Minibinder design against the ribonuclease P protein component from Bacillota

Target sequence: MKKIEIIKSSREYTEIINNSKSKKSKYFSIYYRKNNDSNRYGITVPKKTGTAVTRNKIKRRIKNIIDNNKKVVHNGYDYVIIIKKGILDLTYKEIENELLKLMSIGDKFETK

Starting binder sequence: DEEEEFFALMHKYAREVQRLREQGQETLAQEEAEKFFMKLIQQFASDGLLERMREGYRRFFLQ

Predicted starting complex, target first:
Amino acid sequence: MKKIEIIKSSREYTEIINNSKSKKSKYFSIYYRKNNDSNRYGITVPKKTGTAVTRNKIKRRIKNIIDNNKKVVHNGYDYVIIIKKGILDLTYKEIENELLKLMSIGDKFETK
Amino acid sequence: DEEEEFFALMHKYAREVQRLREQGQETLAQEEAEKFFMKLIQQFASDGLLERMREGYRRFFLQ
Repeated sequence: MKKIEIIKSSREYTEIINNSKSKKSKYFSIYYRKNNDSNRYGITVPKKTGTAVTRNKIKRRIKNIIDNNKKVVHNGYDYVIIIKKGILDLTYKEIENELLKLMSIGDKFETK
Repeated sequence: DEEEEFFALMHKYAREVQRLREQGQETLAQEEAEKFFMKLIQQFASDGLLERMREGYRRFFLQ
């Protein structure tokens, strides 16, 4: 995942989380906003989820899943992905499956 | 517990944003509100608290 694809600023996270539509599961809360450009991603693993080592591992897995599946992820959106504690029970393949259920072009986002 | 910790922190942050606005420091208040919101979402994991964060932001951090 390239630097220009990463949402870093508190302002952008705040705007997206508070003013966007979302999809949610036991494992993720995903806020998405149309941007008319290439996709950008903010990935947050809250501290209450686990140790720093565990959180960094989860974040790397999410980035890698997105990088390997860009063809099927909806284009033209900003995403903020908030990880939930239930993710600790999942393997890499299970995480991939659950994430793509929410983000793939086979499952249309609701507009406005 | 997590919920008790969350409310204590949310109220602390809301008071600081309010203080800055009362002093007429609107730009700084807005910047701090955004940083505080980010700190909350980075710390707490539960779904119920995420909705409380959004509600709290609308009620206490916006003008």

All structures and effects described here come from computation, and none has been measured in an experiment.

Design 1. In terms of predicted binding, M38A is a large step backward from the starting sequence. M38, in the binder's second helix, rests against S10 and Y13 on a helix of the target. With alanine there, the model cannot place the binder reliably. Methionine has a long, flexible, nonpolar side chain that can mold itself to a tyrosine ring, and a methyl group probably leaves that space unfilled. The starting sequence remains the parent sequence, on which the next mutations are made.

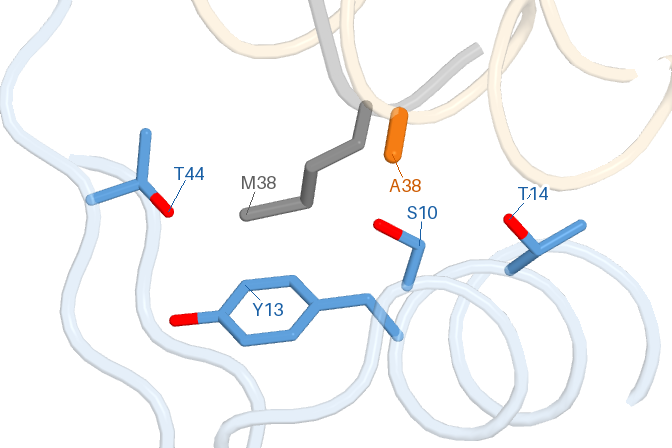
M38A beside target S10, Y13, T14 and T44, with the old side chain in gray, the new one in orange and the target's residues in blue. These views use one predicted model apiece and draw its polar contacts as dashes; the text follows the consensus of the predictions, so the two can differ.

Design 2. The combination of E34A, Q42M and R54K appears to improve modelled binding to the target. In the second helix, E34 lies against target S10, R11 and T14. A34 keeps the contacts with S10 and R11 and makes a backbone hydrogen bond to T14, which suggests that a small residue lets the helices sit close together. M42 retains the backbone-to-backbone hydrogen bond that Q42 makes with target K47 and adds a nonpolar contact with V45. In the third helix, R54 lies on target I17 and Y31 and hydrogen bonds to the I17 backbone, whereas K54 lies on I17 and N18.

Elsewhere, binder M38 gains contact with target I17 while binder I41 loses it. At target K48, binder E2 takes over a salt bridge from E5, and the contact made by binder F44 is lost. The gain cannot be assigned to any single mutation, and all three enter the parent sequence.

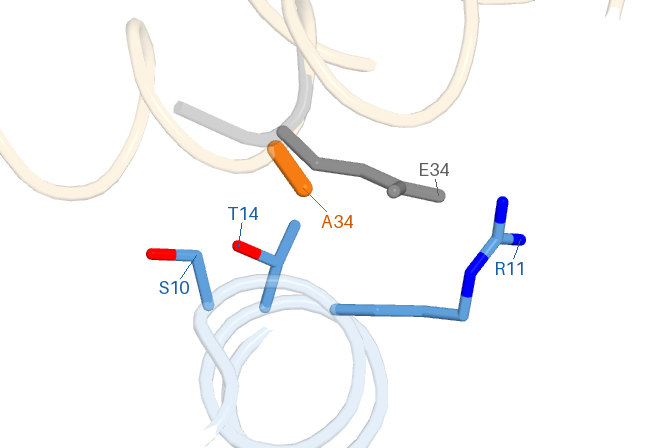
E34A with target S10, R11 and T14.

Design 3. Introducing Q30P, A34I and L50I is expected to lower binding to the target sharply. In the parent sequence, Q30 only grazes target R11, A34 fits against S10, R11 and T14, and L50 in the third helix rests on Y31 and I82 of the target's strands. The variant has no dependable bound structure. Proline may disrupt the second helix, isoleucine may crowd position 34, and moving the branch point of L50 may spoil its fit. These explanations cannot be separated, and none of the mutations is kept.

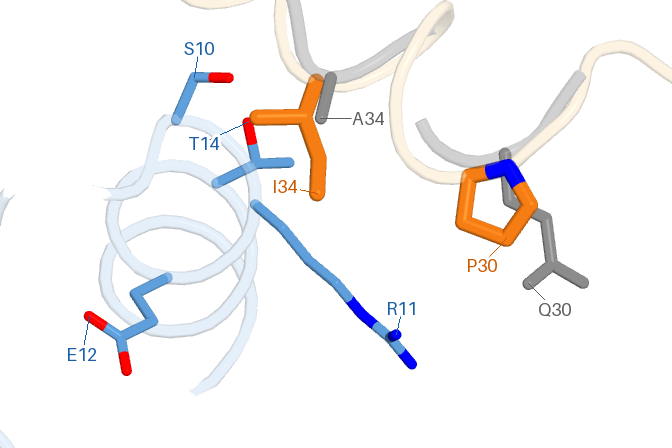
A34I and Q30P with target S10, R11, E12 and T14.

Design 4. If F37L, E51R and Y57L are engineered into this binder, the target is predicted to find it a much looser partner. F37 in the second helix covers target T14, I17 and N18, and Y57 in the third helix meets T14 and N18. E51, also in the third helix, forms a salt bridge with target K24. No convincing complex emerges after the changes. Leucines offer less flat surface than the rings they replace, and arginine puts a positive charge opposite a lysine, so either kind of change could contribute. The parent sequence stays as it is.

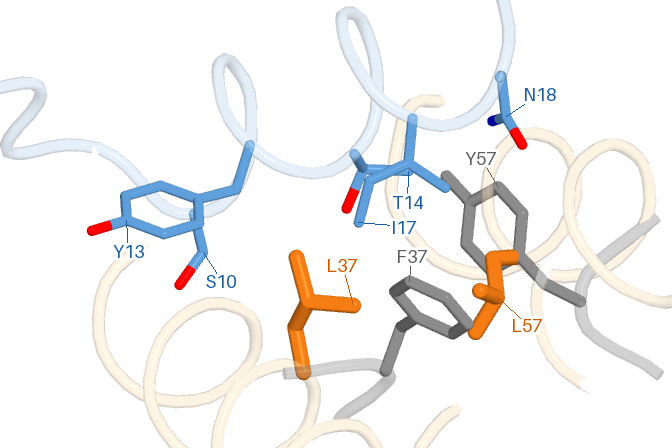
F37L and Y57L with target S10, Y13, T14, I17 and N18.

Design 5. The sequence containing K54A binds the target far more loosely in the model. K54 lies along target I17 and N18, and with alanine in its place the binder's position becomes uncertain. Lysine and the original arginine both have a long hydrocarbon stem ending in a positive group. That stem can cover an isoleucine while the tip stays near polar atoms or water, and alanine probably lacks the reach. K54 is retained.

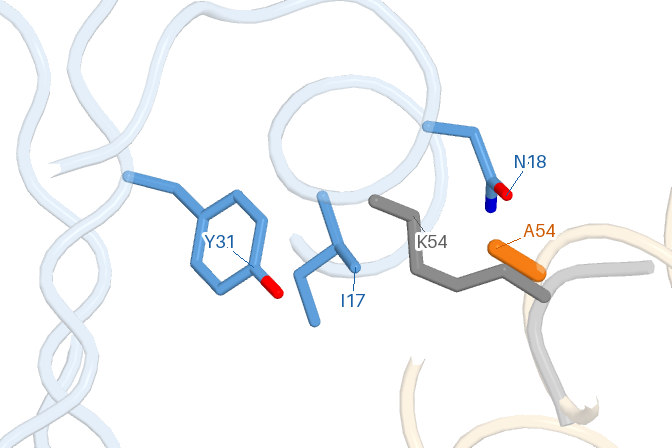
K54A with target I17, N18 and Y31.

Design 6. For this binder, the set of Q43M, D47Y and K54E greatly hinders predicted binding. In the parent sequence, Q43 at the end of the second helix only brushes target K48, D47 in the following loop forms a salt bridge with target K84, and K54 contacts I17 and N18. The model finds no reliable arrangement for the variant. Tyrosine cannot supply the charge of D47, and glutamate both shortens the side chain at 54 and reverses its charge. Design 5 already shows that position 54 is sensitive, but the share of each mutation here is unknown. All three are dropped.

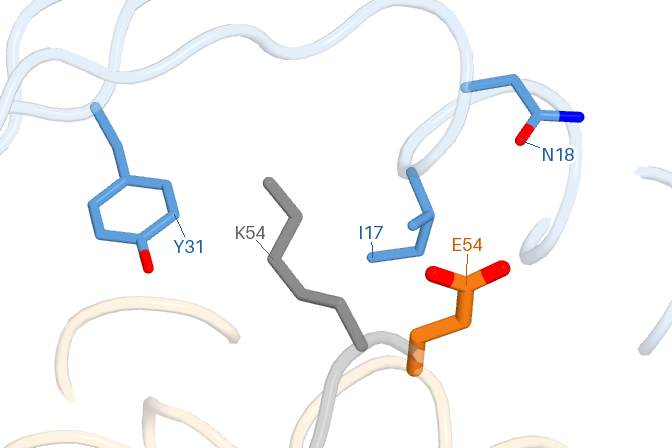
K54E with target I17, N18 and Y31.

Design 7. In terms of computed binding, the combination of F37Y, E51M and Y57S falls far behind the parent sequence. These positions normally provide the aromatic cover over target T14, I17 and N18 and the salt bridge to K24, and the variant yields no trustworthy complex. Tyrosine adds a hydroxyl that may be hard to accommodate at 37, methionine removes the charge at 51, and serine removes the ring at 57. As in design 4, no position can be singled out, and the parent sequence is unchanged.

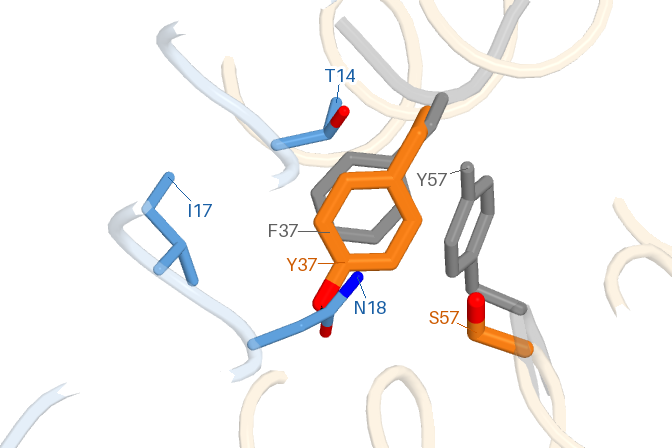
F37Y and Y57S with target T14, I17 and N18.

Design 8. F37H appears to impair predicted binding to the target severely. F37 spans target T14, I17 and N18, whereas the histidine variant does not settle into a credible bound position. This design tests position 37 alone. Histidine is aromatic but smaller and more polar, so the site probably needs a broad, nonpolar face against I17. That reading is also compatible with the leucine and tyrosine variants, although both carry other mutations. F37 stays.

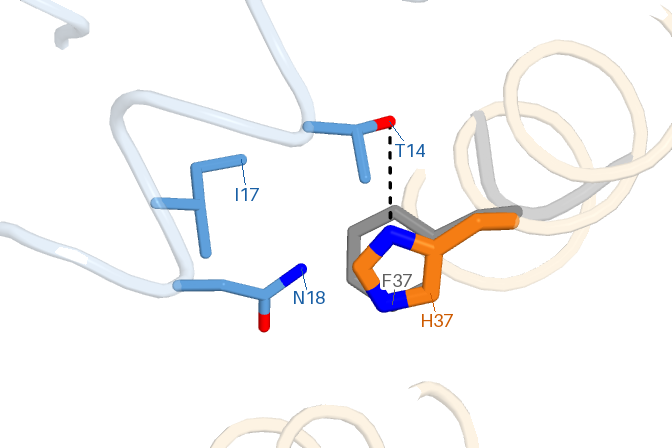
F37H with target T14, I17 and N18.

Design 9. Introducing Q30N is expected to leave binding to the target essentially intact. Q30 makes only glancing contact with target R11, and the shorter N30 has no persistent contact with the target. The position seems to lie at the rim of the interface, where one amide serves about as well as another. The parent sequence keeps Q30.

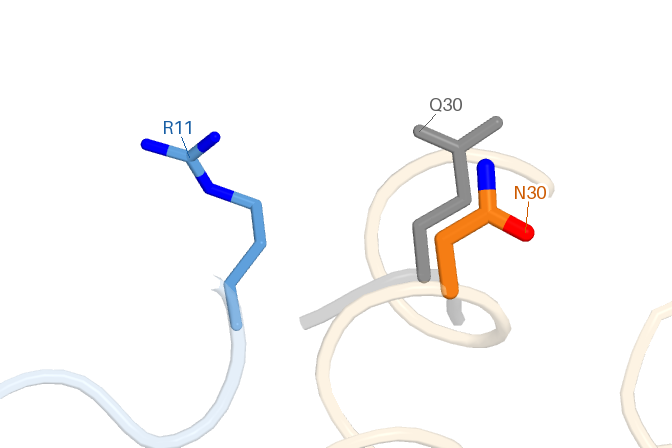
Q30N with target R11.

Design 10. If E2P is engineered into this binder, the target is predicted to find it a tighter partner. E2, at the start of the first helix, lies against target K48 and forms a salt bridge with it, while P2 hardly reaches that lysine. Binder D47 then gives up its salt bridge with target K84, moves against K48 and forms a salt bridge there.

A plausible inference is that removing the acid at position 2 frees K48 for a more useful pairing with the binder's loop. Proline is also generally well tolerated at the start of a helix, where its missing backbone NH costs little. E2P joins the parent sequence.

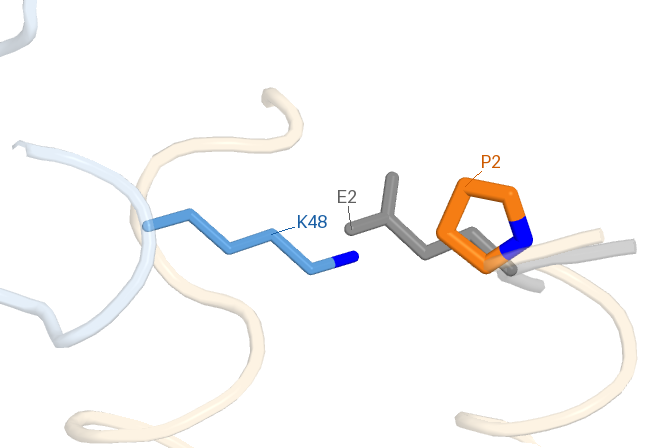
E2P with target K48.

Design 11. The sequence containing P2D binds the target more loosely in the model. Where P2 only skims target K48, D2 forms a salt bridge with it, and binder D47 leaves K48 and returns to K84. This largely restores the arrangement seen with E2 and supports the idea that an acid at position 2 competes with D47. A new salt bridge need not help if it displaces another. P2 is retained.

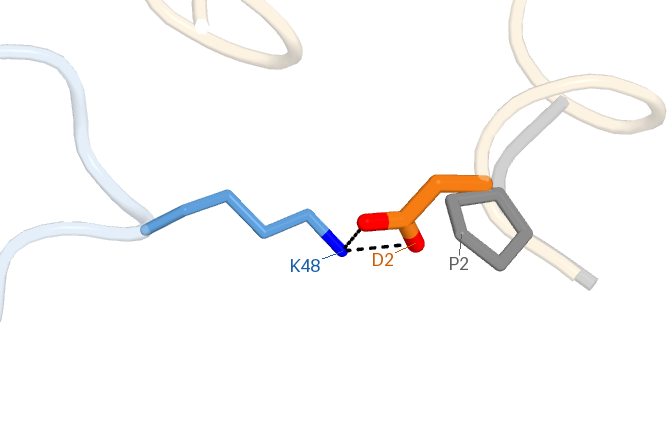
P2D with target K48.

Design 12. For this binder, D47A strongly hinders predicted binding. D47 sits against target K48 and pairs with its charge, whereas A47 makes only a faint contact with K84. Binder K54 gains a hydrogen bond to the backbone of target I17, but this evidently does not compensate. The result suggests that the loop needs a negative side chain to hold it against this lysine-rich part of the target. D47 stays in the parent sequence.

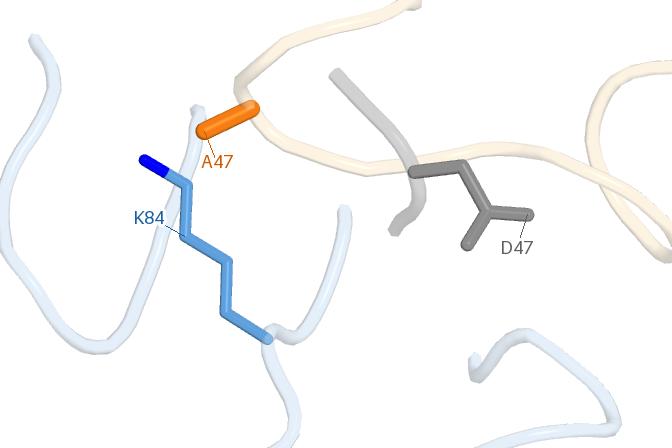
D47A with target K84, showing the old binder laid onto the new pose.

Design 13. In terms of predicted binding, K35R is neither a gain nor a loss relative to the parent sequence. K35, in the second helix, has only marginal contact with target S10, and the same is true of R35. The mutation preserves the positive charge and finds no new partner for the larger head group. It is not carried forward.

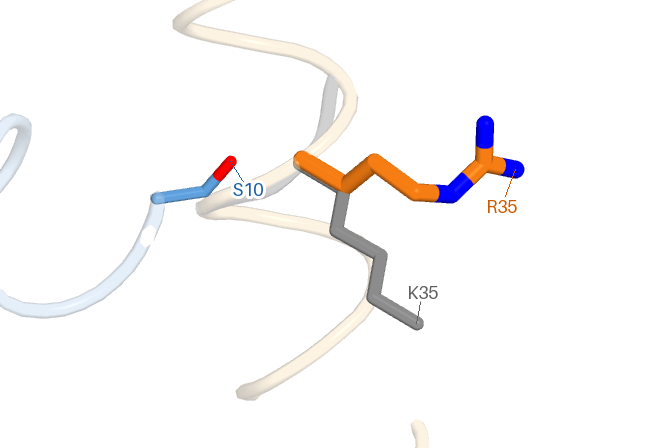
K35R with target S10.

Design 14. Q43D appears to have little effect on modelled binding to the target. Q43 only brushes target K48, while D43 forms a salt bridge with target K47. The new contact brings no clear benefit, perhaps because an exposed charge pair gains little over what each side chain already gets from water. The parent sequence keeps Q43.

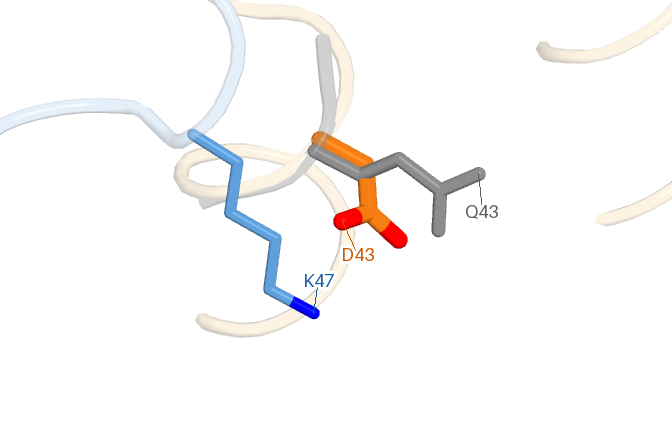
Q43D with target K47.

Design 15. Introducing K35Q is expected to leave binding to the target about where it is. Like lysine, glutamine just grazes target S10. Together with design 13, this suggests that neither the charge nor the exact shape of a long polar residue matters much at position 35. K35 remains.

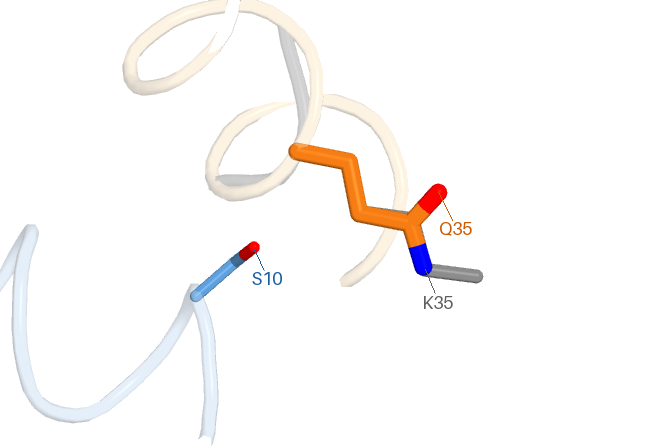
K35Q with target S10.

Design 16. If I41V is engineered into this binder, the target is predicted to find it a tighter partner. I41, in the second helix, has only light contact with target T44, P46 and I82, and V41 touches the same residues just as lightly. The contacts do not explain the gain. Valine is one carbon smaller and may allow neighboring residues to settle more comfortably, but that is conjecture. I41V enters the parent sequence.

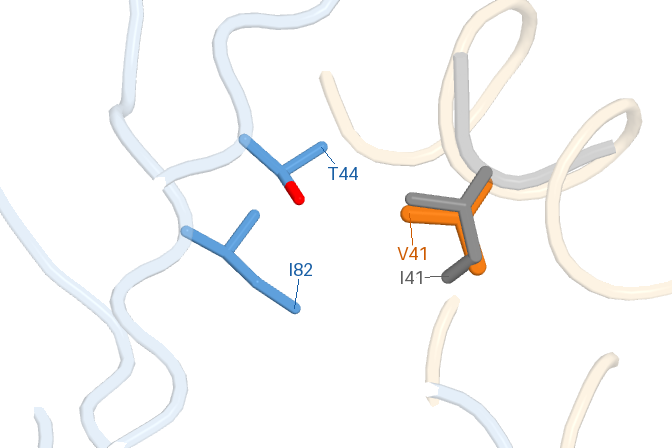
I41V with target T44 and I82.

Design 17. The sequence containing P2D, now alongside V41, binds the target more loosely in the model. D2 again replaces the faint contact of proline with a salt bridge to target K48, and binder D47 again switches from K48 to K84. Seeing the same exchange in this background strengthens the inference that K48 is better paired with the loop. P2 is kept.

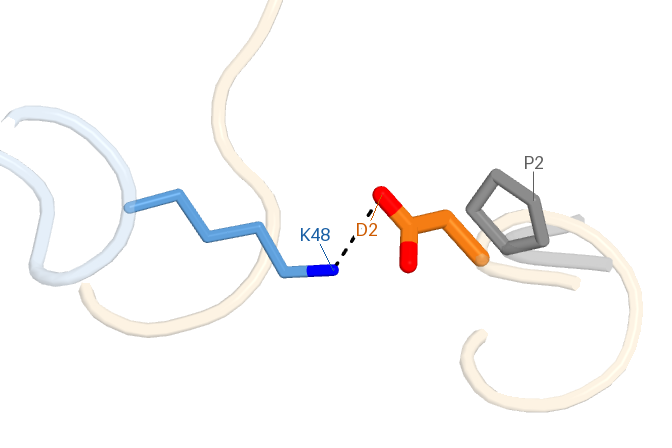
P2D with target K48.

Design 18. For this binder, A34L hinders predicted binding by a wide margin. L34 still contacts target S10, R11 and T14, but the backbone hydrogen bond to T14 seen with alanine is gone. A bulky, branched side chain probably holds the helices apart. This fits the isoleucine variant in design 3, and the original glutamate also lacks that hydrogen bond. A34 is retained.

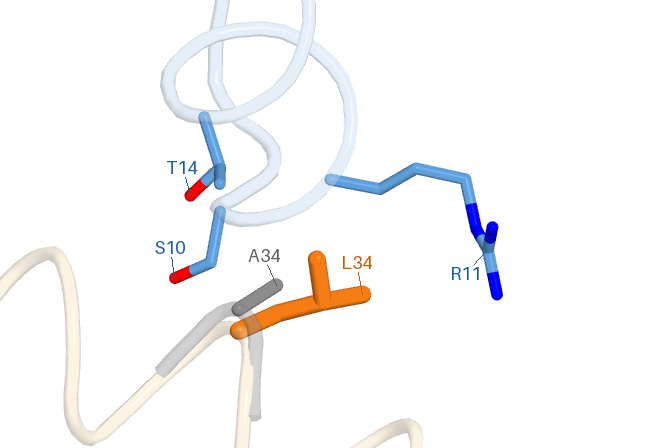
A34L with target S10, R11 and T14.

The best sequence overall is that of design 16, which carries E2P, E34A, I41V, Q42M and R54K. Its modelled interface is confident, and it is predicted to bind far better than the starting binder.

Final binder sequence: DPEEEFFALMHKYAREVQRLREQGQETLAQEEAAKFFMKLVMQFASDGLLERMKEGYRRFFLQ

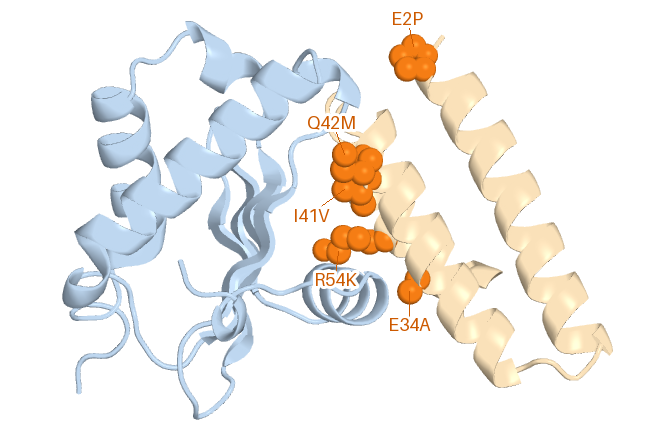
The whole final complex, with the target in pale blue, the binder in pale orange and the side chains that differ from the start as orange spheres.

Against the target helix running from S10 to N18, the predictions favor a small residue at binder position 34, phenylalanine at 37, a long nonpolar side chain such as methionine at 38, and a long basic one such as lysine at 54. Y57 completes this patch, while L50 covers target Y31 and I82, E51 pairs with target K24, and M42 meets target V45 and the K47 backbone. These last four positions are changed only in combinations, so their individual requirements are less certain.

At target K48, the predictions favor aspartate at binder position 47, with proline at position 2 leaving the lysine available. Valine is preferred to isoleucine at 41, for unclear reasons, and the polar substitutions tried at 30, 35 and 43 make little difference. The changes to avoid for predicted binding are branched bulk at 34, a smaller or more polar ring at 37, trimming 38, 47 or 54 to alanine, and a competing acid at position 2.